The binder covers a surface made of the target's extended N-terminal stretch, the helical faces beside it and a loop carrying an aspartate. The target is a DUF3253 domain-containing protein from Limnobacter, and the binder is a nanobody.

Target sequence: MNSADIDLPNAILTLLAQRRAGASICPSEVARQVGGADWRSWMEPVRQAGRQLAQEGRLRVTQKDATLDPTKPWHGAIRFRLPD

Starting nanobody: EVQLVESGGGLVQPGGSLRLSCTTSTSISSLYAVGWYRQAPGKQRELVASILSDGNTYYADSMKGRFTISRDNARNTVFLEMNNLTTEDTAVYYCNALRWISRTKVGRYWGQGTQVTVSS

Structure prediction before any mutation:
């Protein structure tokens, strides 16, 4: 409620760690956890954090079961998952 | 650190209008998002509206059509225009800002709030 620095990579990885092995999450699940009703303001920050994690090999970003290249533009709905 | 100061609250009759202001200590062009929340007695703080750096605005469903969020970059101020107020709008209104700290960290900042009271 007061001022805080929000570590979005940690928020993503923490939420995934709470799910079953092999589960995926939507970026909006992270955005809602950190931003509540203001989740839309958090969508781009969360997507950017997910891209950074994927570039570091700490996250896998998928779309329709295909793993996306984190160095290229993404279009449409994506999901976050732990690496294989 | 970003400091936020709200003003413009007060007492208004049902059906009336108010304009709230939130002045920021840093350029608002450097803030990723600025928004308004409110908290009525005995209730949880709830989103009213937000405006992002790209100009996109978002409103809670119950406020849509009555409230307008806008910004004036030259004055480092975000406004909330509130029309057709009812007693259900009585609350403390808080300004909120999000700021990029790094590529993956976001700072979230709150003002002290301004009271809006809708009463006949």
């Amino acid at each position: 409620m007061n001022s805080a620095d929000i570590d979005l990579p940690n928020a993503i990885l923490t939420l995934l760690a709470q799910r079953r092995a092999g589960a995926s999450i939507c970026p909006s699940e992270v955005a809602r956890q950190v931003g509540g009703a203001d989740w839309r303001s958090w969508m781009e920050p969360v997507r950017q954090a997910g891209r950074q994690l994927a570039q570091e090999g700490r996250l896998r970003v998928t779309q329709k079961d295909a793993t996306l290249d984190p160095t290229k533009p993404w279009h449409g709905a994506i999901r976050f998952r732990l690496p294989d | 650190e970003v400091q936020l100061v709200e003003s413009g609250g007060g007492l208004v009759q049902p059906g009336g209008s108010l304009r709230l202001s939130c002045t920021t200590s840093t350029s608002i062009s450097s803030l990723y998002a600025v928004g308004w929340y409110r908290q009525a007695p005995g209730k949880q703080r709830e989103l009213v509206a937000s405006i992002l750096s790209d100009g996109n605005t978002y409103y809670a469903d119950s406020m849509k059509g009555r409230f307008t969020i806008s910004r004036d970059n030259a004055r480092n101020t975000v406004f909330l225009e509130m029309n057709n107020l009812t007693t259900e709008d009585t609350a403390v209104y808080y300004c909120n800002a999000l700021r990029w700290i790094s590529r993956t960290k976001v700072g979230r900042y709150w003002g002290q709030g301004t009271q809006v009271t809708v009463s006949s």

Residues are numbered sequentially along each chain, not by an antibody scheme. All structures and binding effects here come from computation, and none from a laboratory test. Each round makes substitutions in the template, the best binder so far, and is compared with it.

## Round 1: CDR1 position 32

Imagine a binder that differs from the template only by Tyr32 to Val. How would its affinity compare?

Prediction: Much higher. Tyrosine touches the target's Ser41 and Pro45 and hydrogen-bonds to the Ser41 backbone. Valine keeps only the Pro45 contact, so a compact aliphatic group seems to suit this helix face better than a ring, even without the bond. Val32 enters the template.

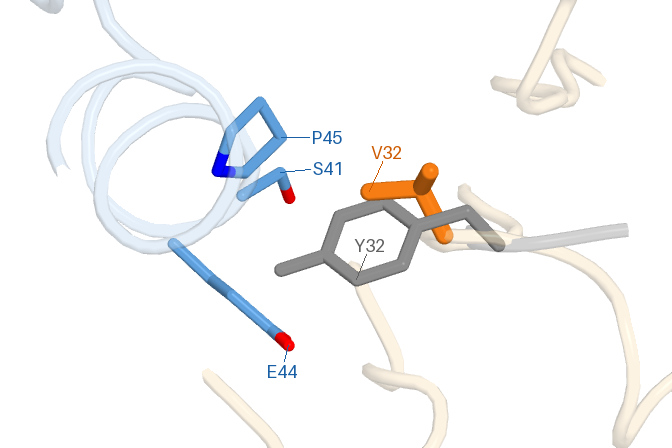
Tyr32 to Val near the target's Ser41 and Pro45, with the old side chain gray, the new one orange and target residues blue. The close-ups each come from a single predicted structure, whose polar contacts are dashed; the description keeps to bonds found in a majority of the models.

## Round 2: CDR3 positions 102 and 105

Which direction does affinity move with Ser102 to Thr and Lys105 to Trp?

Prediction: Upward. Neither residue at 102 holds a steady contact. Lys105 meets only the target's Asp7, whereas tryptophan spreads across Asp5, Ile6 and Asp7 and hydrogen-bonds to Asp7. That coverage is a plausible cause, but the pair shares the credit. Both substitutions are carried forward.

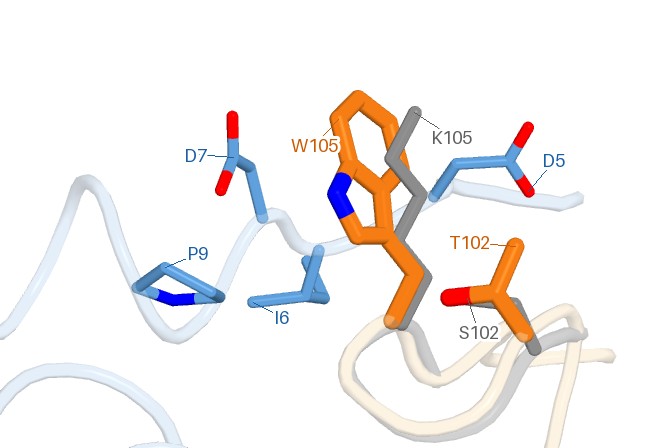
Ser102 to Thr and Lys105 to Trp, with the target's Asp5, Ile6 and Asp7.

## Round 3: CDR3 position 98

Does Leu98 to Ile raise, lower or preserve binding?

Prediction: It lowers it sharply. Both isomers rest against the target's Trp42, so the contacts do not explain the drop. Branching nearer the backbone may fit poorly here. Leu98 stays.

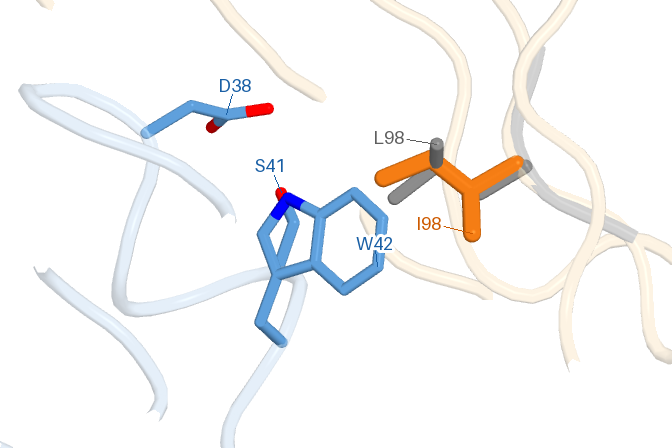
Leu98 to Ile beside the target's Ser41 and Trp42.

## Round 4: CDR2 position 52

Suppose the only change is Leu52 to Tyr. How would affinity compare?

Prediction: Lower. Tyrosine meets the target's Ser41 just as leucine does, and its hydroxyl finds no partner. The ring probably adds bulk for no return, and the template keeps leucine.

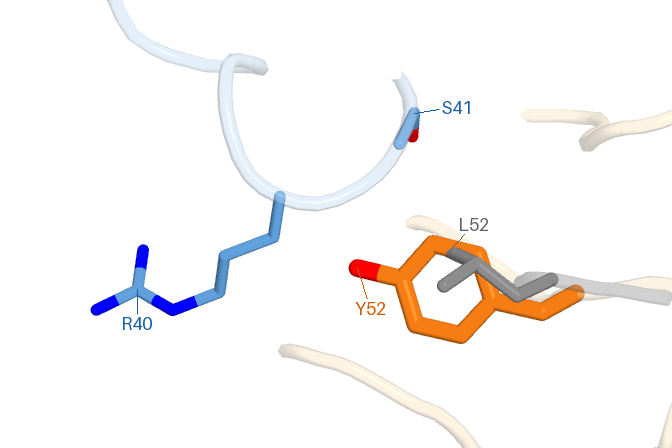
Leu52 to Tyr near the target's Arg40 and Ser41.

## Round 5: CDR1 position 32

Which way does Val32 to Leu move affinity?

Prediction: Upward. Leucine keeps the contact with the target's Pro45, while the binder's Val106 loses its own. The longer aliphatic chain may fit the proline ring more snugly. Leu32 joins the template.

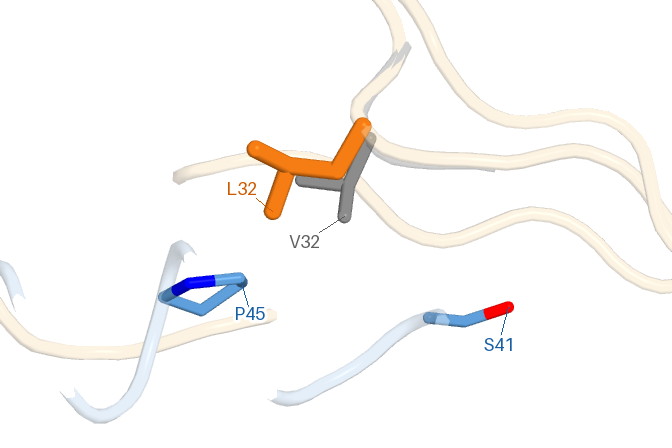
Val32 to Leu beside the target's Ser41 and Pro45.

## Round 6: CDR3 position 107

Is binding raised, lowered or preserved by Gly107 to Ser?

Prediction: Greatly lowered. Glycine only grazes the target's Ala4 and Asp5. Serine hydrogen-bonds to Asp5 and new backbone bonds form elsewhere, but the binder's Arg45, Tyr94 and Trp110 all lose the target's Met1. A side chain here may shift the target's N-terminus. Glycine stays.

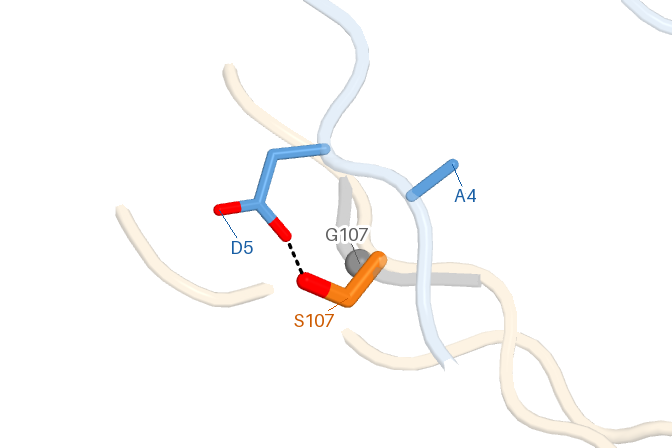
Gly107 to Ser next to the target's Ala4 and Asp5.

## Round 7: CDR2 positions 52 and 58

Picture the template with Leu52 to Tyr and Tyr58 to His. How would its affinity compare?

Prediction: Much lower. Position 52 still meets the target's Ser41, and histidine keeps tyrosine's contact with the target's Arg40 while adding a hydrogen bond to it. Tyr52 alone was milder in round 4, hinting that His58 adds a cost, though the template has since changed. Neither is kept.

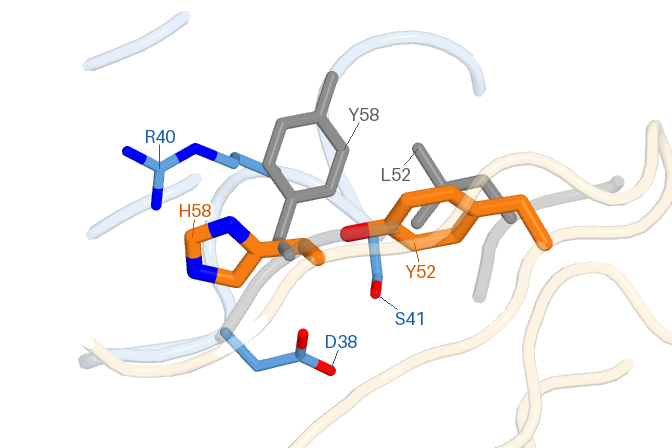
Leu52 to Tyr and Tyr58 to His, with the target's Arg40 and Ser41.

## Round 8: CDR3 position 107

Where does affinity go with Gly107 to Phe?

Prediction: Steeply downward. Glycine lies close to the target's Ala4 and Asp5, and with phenylalanine the binder cannot be placed reliably, so new contacts are unknown. Together with serine, this suggests a need for glycine's small size or backbone freedom. The template stands.

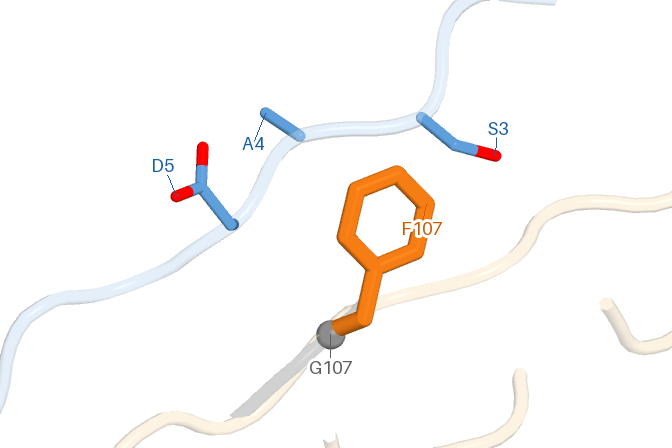
Gly107 to Phe, with the target's Ser3, Ala4 and Asp5.

## Round 9: CDR3 position 105

Does Trp105 to Phe raise, lower or preserve binding?

Prediction: It lowers it greatly. Phenylalanine still touches the target's Asp7 but gives up Asp5, Ile6 and the hydrogen bond. The indole's breadth and its NH donor are the likely missing ingredients. Trp105 remains.

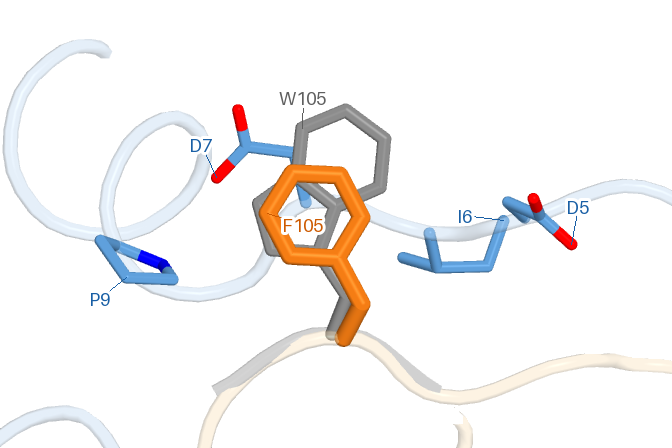
Trp105 to Phe over the target's Asp5, Ile6 and Asp7.

## Round 10: CDR1 position 32

Imagine changing only Leu32 to Phe. How would affinity compare?

Prediction: Much lower. The contact with the target's Pro45 survives, but the binder's framework loses the target's Met1. As with tyrosine, a ring seems too bulky here, and it may tilt the binder. Leu32 stays.

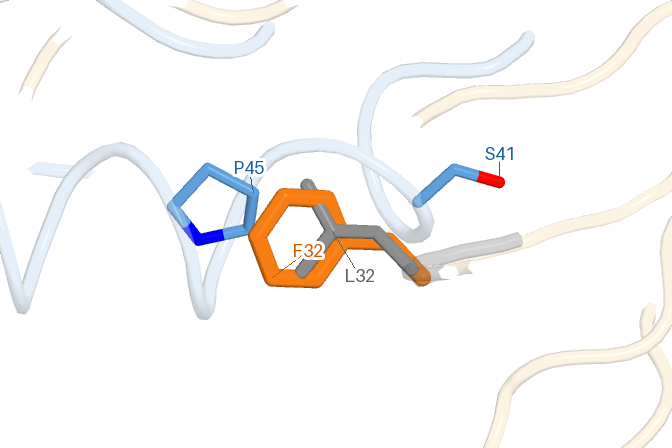
Leu32 to Phe beside the target's Ser41 and Pro45.

## Round 11: CDR3 position 109

Which direction does affinity take with Tyr109 to Gly?

Prediction: Far downward. Tyrosine leans on the target's Ser3, which glycine hardly reaches. Gains elsewhere, including a hydrogen bond from the binder's Tyr37 to the target's Asp38, do not compensate. Removing the ring may also loosen CDR3. Tyrosine is retained.

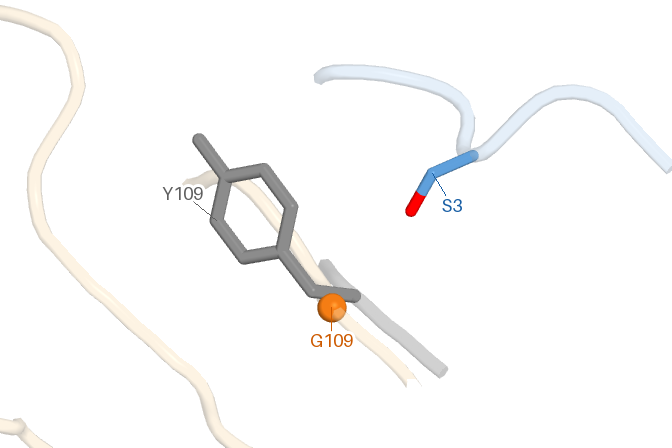
Tyr109 to Gly next to the target's Ser3.

## Round 12: CDR3 positions 98 and 108

Do Leu98 to Asn and Arg108 to Lys together raise, lower or preserve binding?

Prediction: They lower it greatly. In the template, Leu98 touches the target's Ser41 and Trp42, and Arg108 pairs backbone to backbone with the target's Ala4. The variant has no dependable binding geometry. A polar amide may suit Trp42 poorly, but the two effects cannot be separated. Both are dropped.

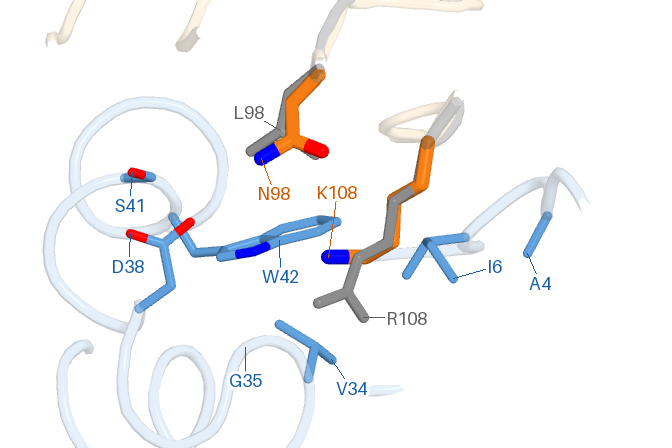
Leu98 to Asn and Arg108 to Lys, laid onto the earlier design's pose, with the target's Ala4, Ser41 and Trp42.

## Round 13: CDR1 position 33

Consider a binder differing only by Ala33 to Lys. How would its affinity compare?

Prediction: Roughly unchanged. Lysine keeps alanine's contact with the target's Ser41 and adds a salt bridge to the target's Asp38. The cost of desolvating the charges and ordering a flexible chain may cancel the gain. The template keeps alanine.

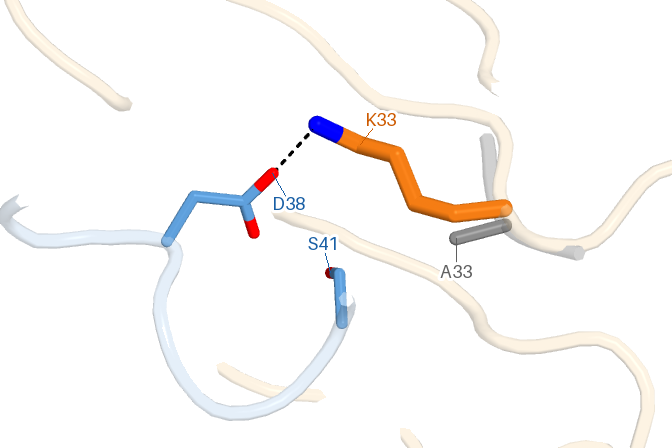
Ala33 to Lys near the target's Asp38 and Ser41.

## Round 14: CDR3 position 96

Which way does affinity move with Asn96 to Gln?

Prediction: Downward. Both amides merely brush the target's Asp38. Elsewhere the binder's Tyr94 loses the target's Met1 and its Val106 regains Pro45, which offers no clear explanation. Asn96 stays.

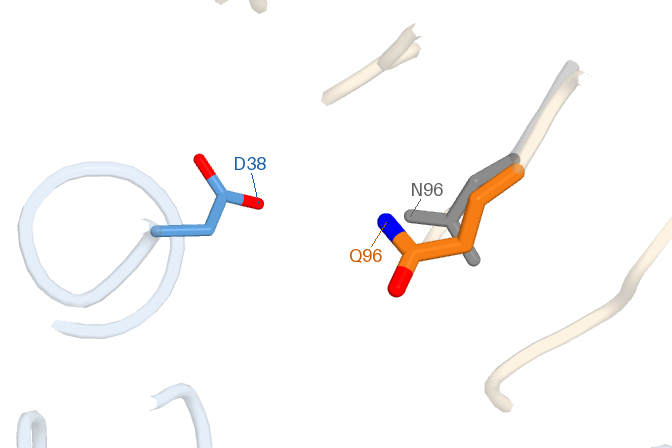
Asn96 to Gln near the target's Asp38.

## Round 15: CDR3 position 104

Does Thr104 to Asn raise, lower or preserve binding?

Prediction: It lowers it. Threonine nestles among the target's Pro9, Ala49 and Gln52. Asparagine keeps these neighbours and hydrogen-bonds to Gln52, but its amide may fit this partly nonpolar site less well. Threonine remains.

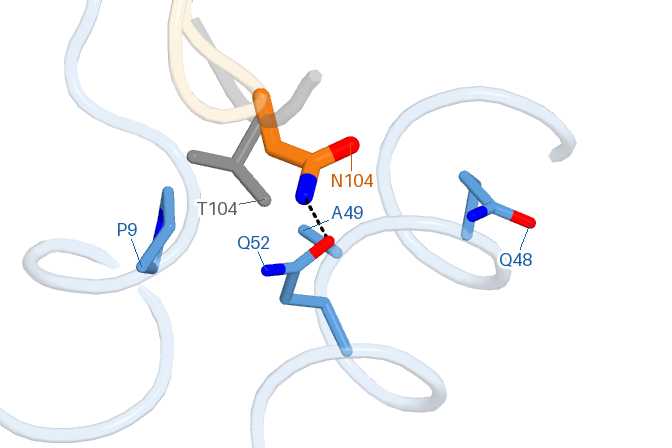
Thr104 to Asn among the target's Pro9, Ala49 and Gln52.

## Round 16: positions 58 and 105

Imagine the template with Tyr58 to Arg and Trp105 to Lys. How would affinity compare?

Prediction: Much lower. Arg58 touches the target's Arg40, as tyrosine does, but brings like charges together. Lys105 keeps only its contact with the target's Asp7, losing tryptophan's wider coverage and hydrogen bond. Either could be responsible, and neither is adopted.

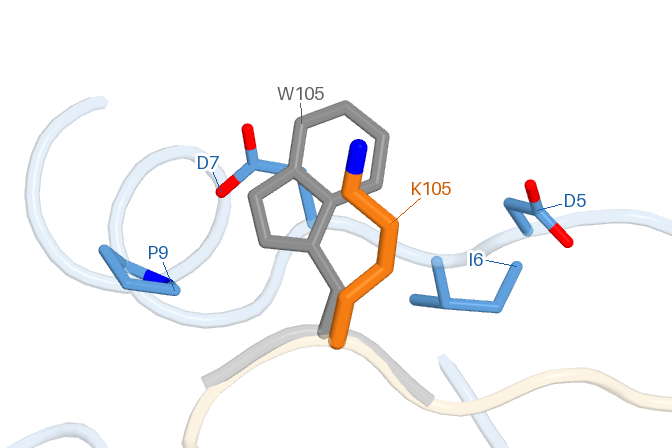
Trp105 to Lys, from the pair with Tyr58 to Arg, over the target's Asp5, Ile6 and Asp7.

## Round 17: CDR3 position 104

Where does Thr104 to Ile take affinity?

Prediction: Far downward. Isoleucine touches the target's Pro9 and Gln52 but loses Ala49. It is branched like threonine, yet larger and without a hydroxyl, so it may not settle into the site. The template is unchanged.

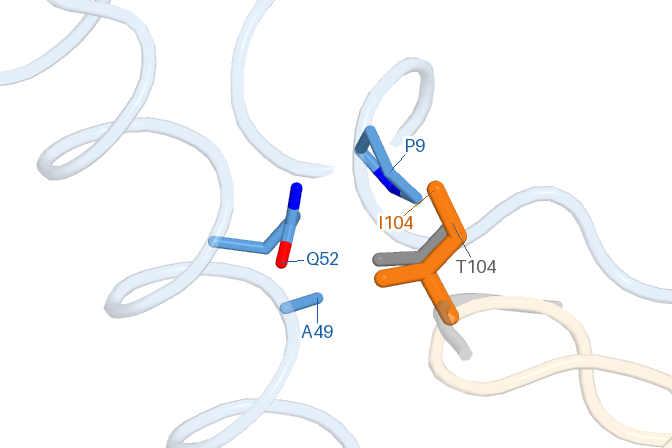
Thr104 to Ile among the target's Pro9, Ala49 and Gln52.

## Round 18: CDR3 position 104

Is binding raised, lowered or preserved by Thr104 to Ser?

Prediction: Lowered. Serine retains the target's Pro9 and Ala49 but loses Gln52. Alongside asparagine and isoleucine, this suggests that the site prefers threonine's compact combination of methyl and hydroxyl. Thr104 stays.

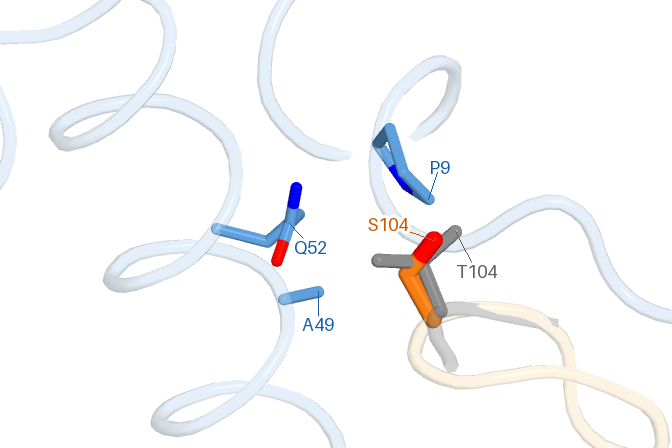
Thr104 to Ser among the target's Pro9, Ala49 and Gln52.

## What this target wants from a binder

The best design is the template from round 5, carrying Tyr32 to Leu, Ser102 to Thr and Lys105 to Trp. It is predicted to bind far better than the start, with a confidently modelled interface.

Final nanobody: EVQLVESGGGLVQPGGSLRLSCTTSTSISSLLAVGWYRQAPGKQRELVASILSDGNTYYADSMKGRFTISRDNARNTVFLEMNNLTTEDTAVYYCNALRWITRTWVGRYWGQGTQVTVSS

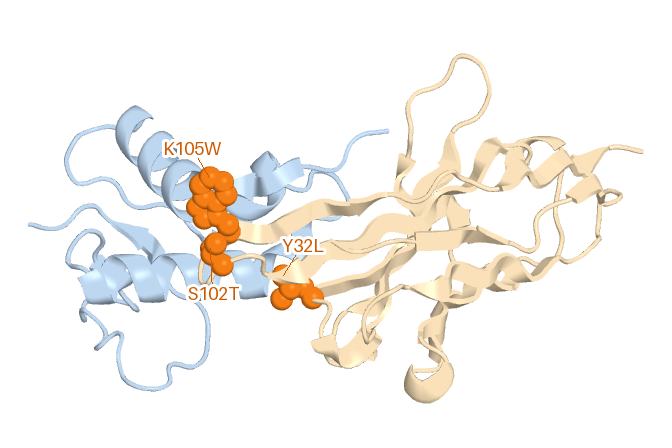
The final complex, with the target pale blue, the binder pale orange and side chains that differ from the start as orange spheres.

Along the target's N-terminal stretch, the predictions favor a close-lying CDR3. The binder's Val106 and Arg108 pair with the backbone of the target's Ile6 and Ala4, with glycine between them at 107. Position 105 does best with tryptophan, spanning the target's Asp5 to Asp7, and 109 with tyrosine against the target's Ser3. The binder's Arg45, Tyr94 and Trp110 cover the target's Met1.

On the helical surface, they favor closely matched side chains: leucine at 32 against the target's Pro45, leucine at 98 against Trp42, leucine at 52 against Ser41, and threonine at 104 among Pro9, Ala49 and Gln52. Tyr58 beside the target's Arg40 is worth keeping, though it was only replaced in pairs.

They argue against aromatic rings at binder positions 32 and 52, isoleucine at 98, side chains at 107, a smaller ring at 105 and, tentatively, positive charge facing the target's Arg40. An added hydrogen bond or salt bridge is no assurance of higher predicted affinity here, where shape appears to matter more.